Student: How does a binder grip a surface that mixes opposite charges with greasy side chains? The target is an orphan protein from a Gammaproteobacteria bacterium, and the site is mostly β-strands.

Target sequence: MMSTLMIGLIPGELAAHQKKEAITRIIFNQRTSNIEIIHRFAIHDAEHASKKLFGTSFDILGNTFSQKHFADYVAKNFSLKNLSGDPLTISEVGFEIAGQYLWIYQETPLQADIKGFIIKNNALRDIWSDQVNLVNIERNKTVRSLIFKSSLDEQQLTF

Starting nanobody: QVQLQESGGGLVQAGGSLRLSCAASGSSGSFFAMGWYRQAPGKQRELVAVIKGQRIDYADSVKGRFTISRDNAKNTVYLQMDSLRPEDTAVYYCNAETRENPGEDYWGQGTQVTVSS

Co-folded model of the target and the binder:
């Protein structure tokens, strides 16, 4: 039940701080024959995490080196396997700042016979116990969601 | 709601150059990918060039002759076409994919490029 915290009367939170939350979308794109993976992190979370993980000189807004390093960390903490447990080969596409977010793009070739995923999505959950990573899987105009929180490491979804 | 408008097409002699522009409107500037496809008479629409994050991909037939670029502030993608050949004759379509609705493709109306011998 993902929406249990939605009643948290949002206006006050917008002014002071954000919840520790990240969103990853996994999209089946028939035109490109790829499964597209789009991670979104609040800039201030990426900044705080980068300084904690990599050093106080890291500056997500200030330079692309810091952005690239964080993107690599995200990629290292994300995996996608088929239901037989075979890892899918995920390619780096890019990253950018847009709005209040750092966006990180990956993709993997679309496989005609894939029946589900085994997913790991651990970025920031290694340093913050209250980090919540939402994963939305979009296939055939249907959205399925997984929530990674607490000590959950890997989750499976069958189509 | 997102609208793509191409411009810059026309008639040009072989060896010449054209620059296509595609302006996006009707949405925030949140495009994950922008690019160009083309369709010659009797053929399927094919990729010409695309910018996807930091990655740029070109069709083999245009590498070294065409250059794609993007102005994110204006939500505009450009295709500089140099050393044009008669086989480049086609309708050129702009394509975009947003970060907010990935997998939902947006297409322009197309602009005709005709390269005479």
């Amino acid at each position: 039940m993902m929406s249990t915290l939605m009643i948290g009367l949002i206006p006050g939170e917008l002014a002071a701080h954000q919840k520790k939350e990240a969103i990853t979308r996994i999209i089946f794109n028939q035109r490109t024959s790829n499964i597209e993976i789009i991670h979104r992190f609040a800039i201030h979370d990426a900044e705080h995490a980068s300084k904690k993980l990599f050093g106080t000189s890291f500056d997500i807004l200030g330079n692309t080196f810091s952005q690239k390093h964080f993107a690599d960390y995200v990629a290292k903490n994300f995996s996608l396997k088929n239901l037989s447990g075979d890892p899918l080969t995920i390619s780096e596409v890019g990253f950018e700042i847009a709005g209040q977010y750092l966006w990180i793009y990956q993709e993997t070739p679309l496989q005609a016979d894939i029946k589900g995923f085994i997913i790991k999505n651990n970025a920031l959950r290694d340093i913050w116990s209250d980090q919540v990573n939402l994963v939305n899987i979009e296939r055939n105009k249907t959205v399925r969601s997984l929530i990674f929180k607490s000590s959950l490491d890997e989750q499976q979804l069958t189509f | 709601q997102v609208q793509l408008q191409e411009s810059g097409g026309g008639l040009v002699q072989a060896g010449g150059s054209l620059r296509l522009s595609c302006a996006a409107s009707g949405s925030s500037g949140s495009f994950f990918a922008m690019g160009w496809y083309r369709q010659a008479p009797g053929k399927q629409r094919e990729l010409v060039a695309v910018i996807k994050g930091q990655r740029i991909d070109y069709a083999d037939s245009v590498k070294g002759r065409f250059t794609i670029s993007r102005d994110n502030a204006k939500n505009t993608v450009y295709l500089q076409m140099d050393s044009l050949r008669p086989e480049d004759t086609a309708v050129y379509y702009c394509n975009a994919e947003t970060r907010e609705n990935p997998g939902e493709d947006y297409w322009g109306q197309g602009t005709q490029v005709t390269v005479s011998s």

Tutor: It has to satisfy both kinds of chemistry. The target offers positive Arg25 and Arg31, negative Glu36, Glu96 and Glu107, and nonpolar surface at Ile27, Ile38, Val93, Trp103 and Tyr105. Every structure and outcome here is computed, not measured. Numbering runs sequentially along each chain, with no antibody scheme.

Student: Each round mutates the reference, the best nanobody so far. Do histidine in place of Phe31, valine in place of Arg55 and tyrosine in place of Asp105 mature affinity?

Tutor: No, predicted affinity erodes badly, and no reliable pose emerges. CDR1's Phe31 only grazes the target, but CDR2's Arg55 and CDR3's Asp105 form salt bridges with target Glu107 and Arg31. Removing both may be costly, though the three mutations can't be separated.

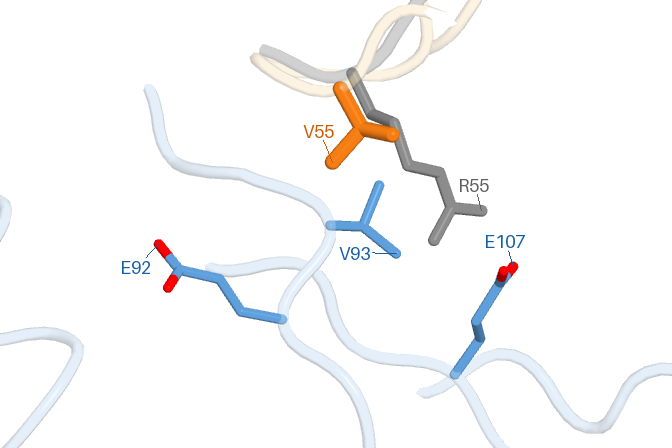
Valine in place of Arg55 near target Glu92, Val93 and Glu107, with the old side chain gray, the new one orange and target residues blue. Dashes in these pictures mark polar contacts in a single prediction; the description keeps to bonds found in a majority of the models.

Student: Suppose I order leucine in place of Pro102, in CDR3. Does it bind better or worse?

Tutor: Better, by prediction, so it becomes the reference. Proline rests on target Arg25, Ile27 and Ile38; leucine keeps both isoleucines and reaches Glu36 instead of Arg25. Its flexible, branched side chain probably suits this nonpolar patch, even though binder Tyr37 and Asn95 lose hydrogen bonds to target Arg31.

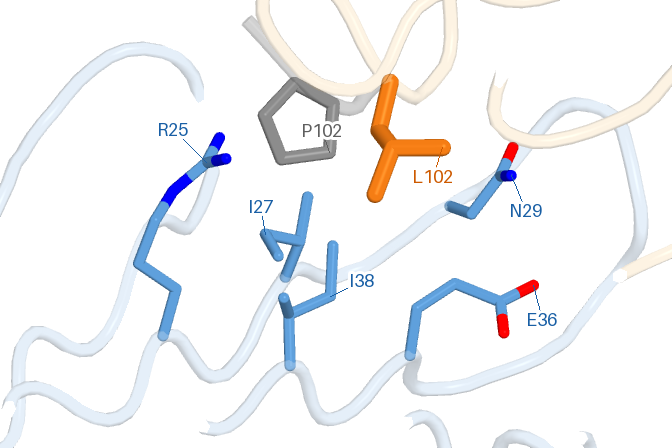
Leucine in place of Pro102, with target Arg25, Ile27, Glu36 and Ile38.

Student: Do tyrosine in place of Phe32, lysine in place of Gly53 and glycine in place of Arg99 make a better binder?

Tutor: No, a far worse one in the prediction. In CDR1, Tyr32 keeps phenylalanine's contact with target Tyr105 but loses Glu36 and Ile38. In CDR2, Lys53 gains a salt bridge to target Glu96. CDR3's Gly99 gives up arginine's bridge to that glutamate, its backbone hydrogen bond to target Arg25 and its packing on Trp103 and Tyr105. I suspect that loss most.

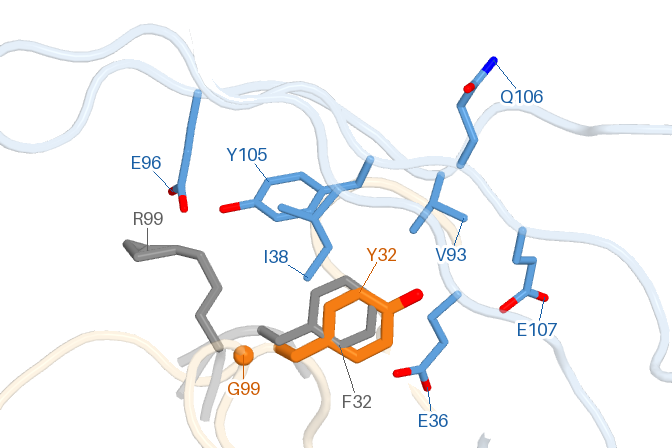
Tyrosine in place of Phe32 and glycine in place of Arg99, with target Glu36, Ile38, Glu96 and Tyr105.

Student: Is the variant with arginine in place of Glu97, in CDR3, worse at binding?

Tutor: Yes, it is predicted to be worse. Glutamate hydrogen-bonds to target Asn29 and pairs with Arg31. Arginine finds a salt bridge to target Glu36, but drops those interactions and puts positive charge beside Arg31, apparently a poor trade.

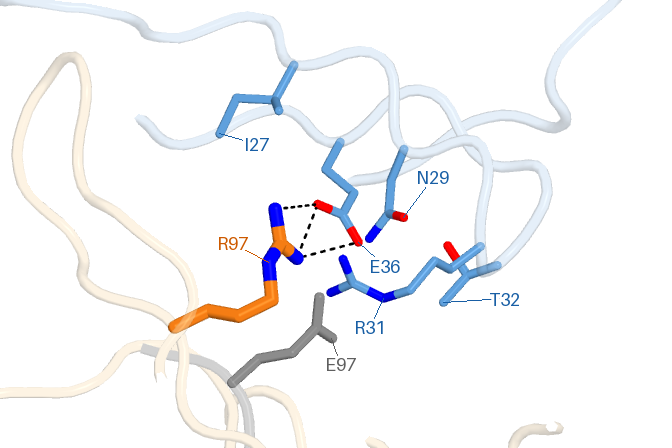
Arginine in place of Glu97, with target Asn29, Arg31 and Glu36.

Student: Would isoleucine in place of Phe31, together with arginine in place of Glu97, count as affinity maturation?

Tutor: No, computed affinity falls steeply. Arg97 again sits by target Arg31, while Ile31 loses phenylalanine's faint touch on target Glu96. Binder Lys52 also loses its bridge to target Glu36. So small a contact change at position 31 doesn't readily explain the deeper fall.

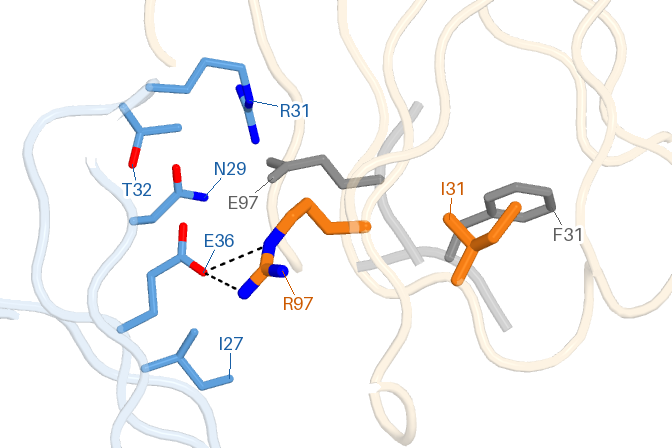
Arginine in place of Glu97 and isoleucine in place of Phe31, with target Asn29, Arg31 and Glu36.

Student: What about ordering valine in place of Gly53 with arginine in place of Glu97: better or worse?

Tutor: Worse; predicted binding drops. Where glycine hardly meets the target, valine packs against its Gly94, Phe95, Glu96 and Tyr105. But Arg97 brings the same like-charge pairing, and binder Gln54 loses its backbone hydrogen bond with target Val93.

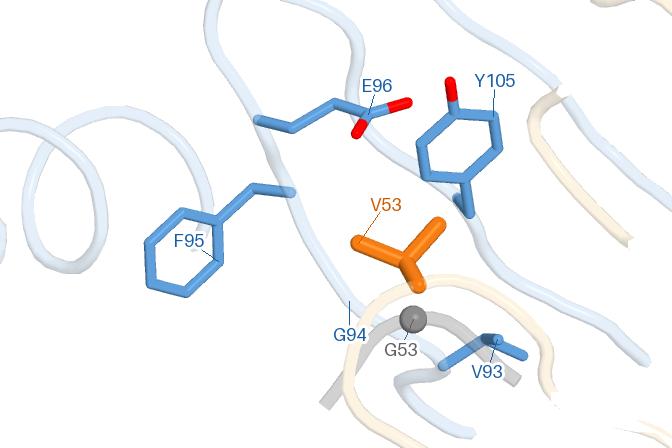
Valine in place of Gly53, with target Val93, Gly94, Phe95, Glu96 and Tyr105.

Student: Does valine in place of Gly53, by itself, make a better binder?

Tutor: No, a worse one, as modelled. Valine adds packing on target Gly94 and Tyr105, but binder Phe32 leaves target Glu36 and Ile38, and binder Lys52 loses its bridge to Glu36. In this background, the added bulk seems to unsettle its neighbours.

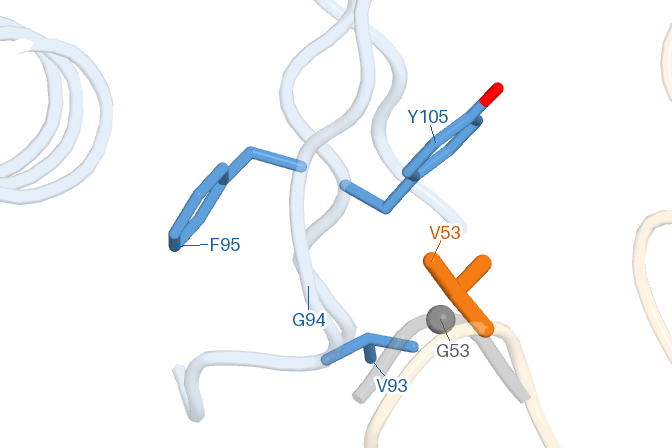
Valine in place of Gly53, with target Val93, Gly94, Phe95 and Tyr105.

Student: Is binding worse with serine in place of Phe32 and proline in place of Gly103?

Tutor: Yes, far worse by prediction, with no dependable pose. Serine removes the ring lying on target Glu36, Ile38 and Tyr105. Proline restricts CDR3's backbone where glycine just brushes target Asn29 and Arg31. Either could be responsible.

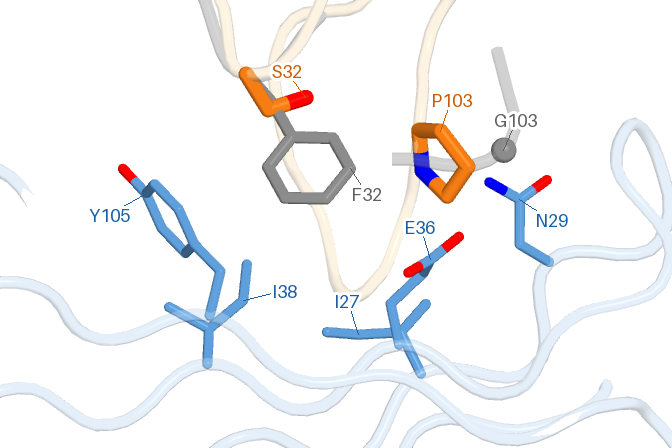
Serine in place of Phe32 and proline in place of Gly103, laid onto the earlier pose, with target Asn29, Glu36, Ile38 and Tyr105.

Student: Do tyrosine in place of Phe32, serine in place of Ala33 and valine in place of Gly53 mature affinity?

Tutor: Yes, predicted affinity improves, and all three join Leu102 in the reference. Tyr32 gives up target Ile38 but keeps Glu36 and Tyr105, adding a hydrogen bond to Glu36. Val53 packs on target Val93, Gly94 and Tyr105, and binder Lys52 keeps its bridge to Glu36. CDR1's position 33 has no lasting contact either way. Since valine alone hurts, the gain seems to need one or both CDR1 mutations, perhaps tyrosine's hydroxyl.

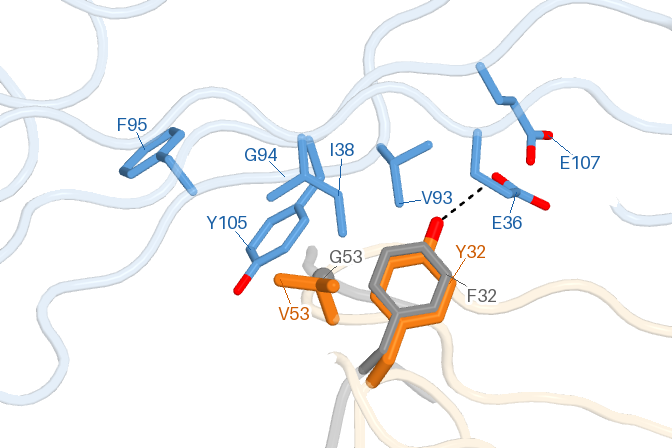
Tyrosine in place of Phe32 and valine in place of Gly53, with target Glu36, Val93, Gly94 and Tyr105.

Student: If I order histidine in place of Arg99, should I expect better or worse binding?

Tutor: Expect much worse. Histidine hydrogen-bonds to target Glu96 and Tyr105, but loses the salt bridge, the backbone bond to Arg25 and the packing on Ile38, Trp103 and Tyr105. Shorter and mostly neutral, it probably can't lie across the aromatics while delivering a charge.

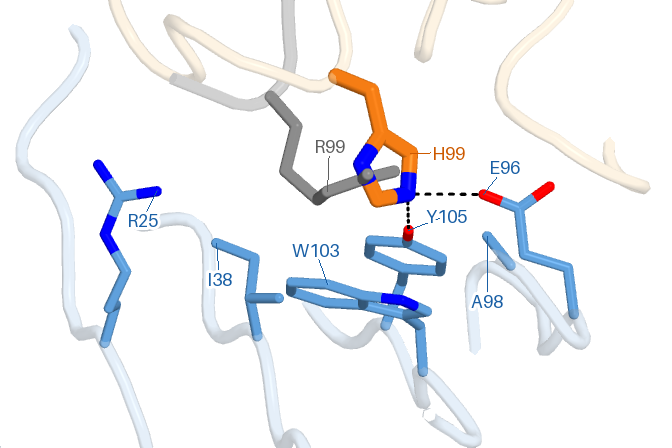
Histidine in place of Arg99, with target Arg25, Ile38, Glu96, Trp103 and Tyr105.

Student: Do tyrosine in place of Lys52 and aspartate in place of Arg99 improve the binder?

Tutor: No, the prediction is far worse, and the pose is uncertain. CDR2's Lys52 bridges target Glu36 and Glu107, which neutral tyrosine cannot do, and aspartate would bring negative charge toward target Glu96. Both plausibly hurt.

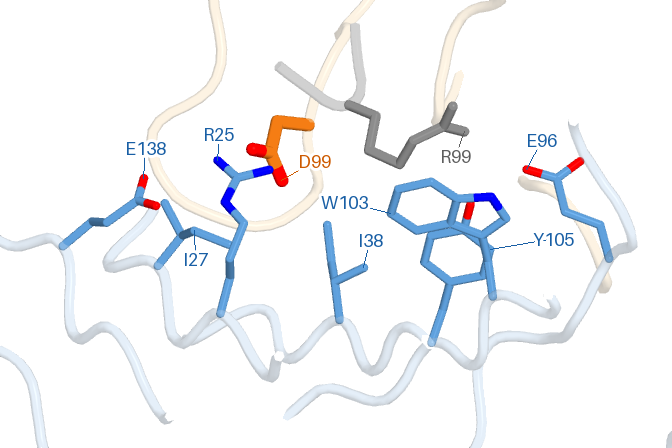
Aspartate in place of Arg99, laid onto the earlier pose, with target Arg25, Glu96, Trp103 and Tyr105.

Student: Is methionine in place of Thr98 worse for binding?

Tutor: No, it is predicted to be about equivalent, so the reference stays. Neither side chain at this CDR3 position holds a contact with the target.

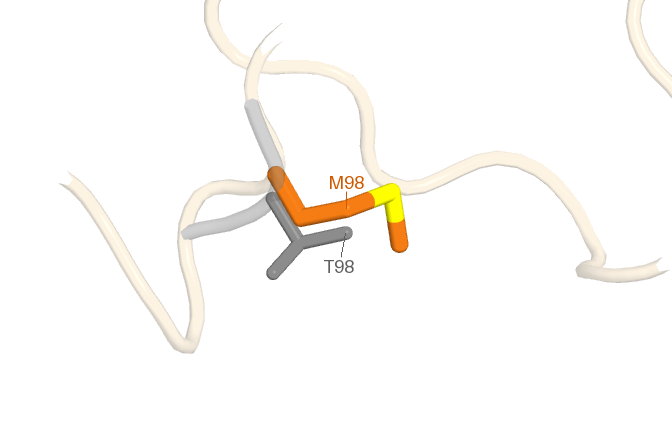
Methionine in place of Thr98, with no target residue near enough to draw.

Student: Would phenylalanine in place of Tyr32, plus arginine in place of Glu97, mature affinity?

Tutor: No, modelled affinity erodes. Phe32 keeps target Tyr105 but loses its hold on Glu36, hydrogen bond included, and Arg97 again faces target Arg31. Because Arg97 hurts on its own, this doesn't establish the hydroxyl's worth.

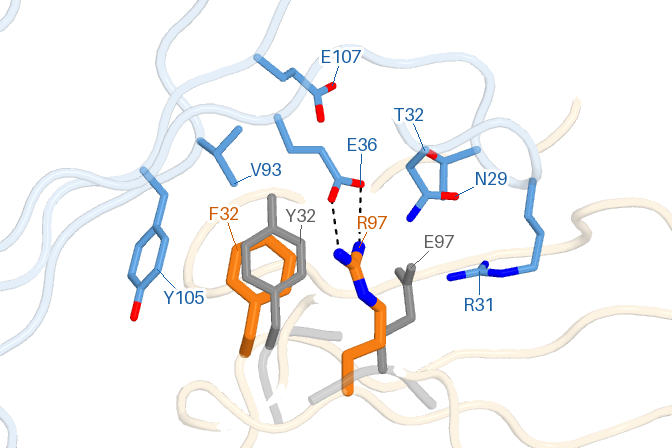
Arginine in place of Glu97 and phenylalanine in place of Tyr32, with target Asn29, Arg31, Glu36 and Tyr105.

Student: Say I order aspartate in place of Glu97 with asparagine in place of Gly103. Better or worse?

Tutor: Worse, according to the prediction. Aspartate keeps the bridge to target Arg31 but loses Asn29, perhaps for lack of reach. Asn103 adds a hydrogen bond to the backbone of target Phe28, yet may cost the loop glycine's flexibility.

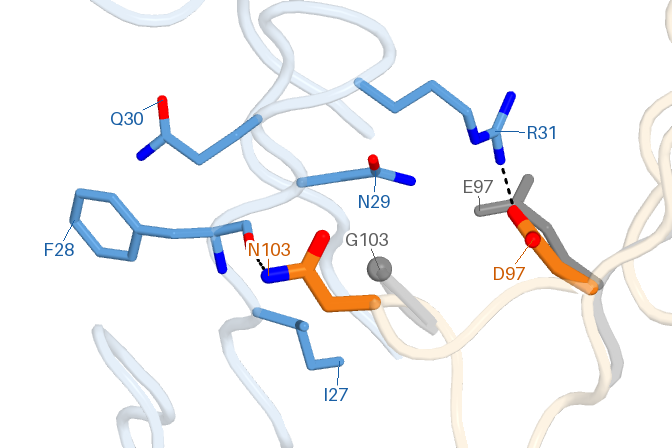
Aspartate in place of Glu97 and asparagine in place of Gly103, with target Phe28, Asn29 and Arg31.

Student: Do isoleucine in place of Arg55, serine in place of Asn95 and aspartate in place of Gly103 make a better binder?

Tutor: No, a worse one, as computed. Ile55 keeps target Val93 but loses the Glu107 bridge and a hydrogen bond to Glu92's backbone. CDR3's Ser95 drops asparagine's bond to target Arg31. Asp103 gains packing on target Asn29 and hydrogen bonds to the backbone of Gln30 and Arg31, apparently without compensating.

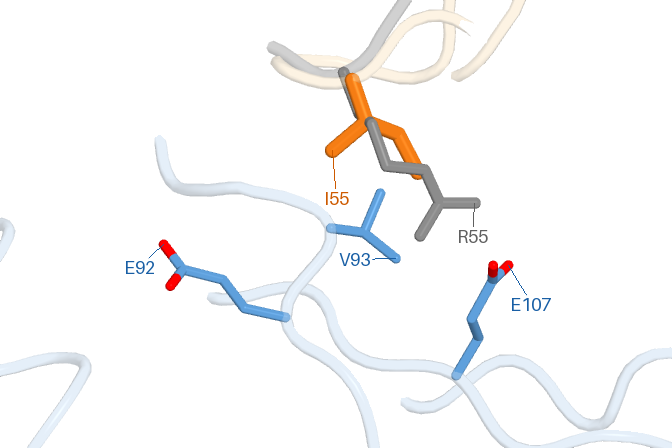
Isoleucine in place of Arg55, with target Glu92, Val93 and Glu107.

Student: Is the variant with isoleucine in place of Phe31 and leucine in place of Asp105 worse at binding?

Tutor: No, it is predicted to be better, and both carry forward. Position 31 has no steady contact before or after. Leu105 still packs on target Arg31 but gives up the salt bridge, and binder Asn95 loses its bond there too. Leucine may suit arginine's hydrocarbon stem while binder Glu97 answers its charge, but the contacts don't really explain the gain, and neither mutation is isolated.

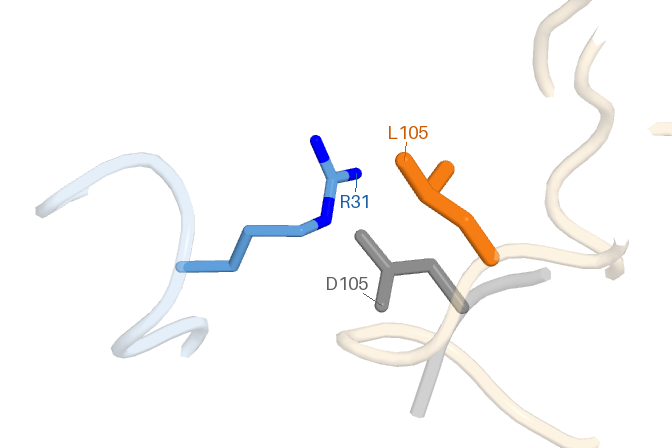
Leucine in place of Asp105, with target Arg31.

Student: Which design is best overall?

Tutor: That one, carrying Ile31, Tyr32, Ser33, Val53, Leu102 and Leu105. It is predicted to bind far better than the start, with a confidently modelled interface.

Final nanobody: QVQLQESGGGLVQAGGSLRLSCAASGSSGSIYSMGWYRQAPGKQRELVAVIKVQRIDYADSVKGRFTISRDNAKNTVYLQMDSLRPEDTAVYYCNAETRENLGELYWGQGTQVTVSS

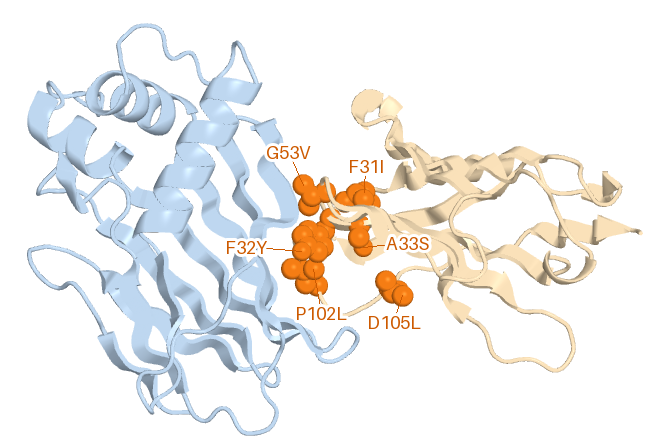
The final complex, target pale blue and binder pale orange, with side chains that differ from the start as orange spheres.

Student: So what does this target want?

Tutor: The predictions favor matched charges alongside nonpolar packing. Binder Arg99 supplies both, pairing with target Glu96 across Trp103 and Tyr105. Binder Glu97 suits target Asn29 and Arg31, and binder Leu102 suits target Ile27 and Ile38. Those three have the clearest support.

From combined mutations, the predictions also favor positive binder residues at 52 and 55 facing the target's glutamates, an aromatic at 32, and leucine at 105 alongside Ile31. Val53 is favored only in company with Tyr32 and Ser33. Binder Gln54, never mutated, hydrogen-bonds to the target's strand at Val93 and Phe95.

They argue against shortening Arg99, putting positive charge at 97 and, less certainly, replacing Gly103. A new contact is no assurance of better predicted binding when established ones are lost with it.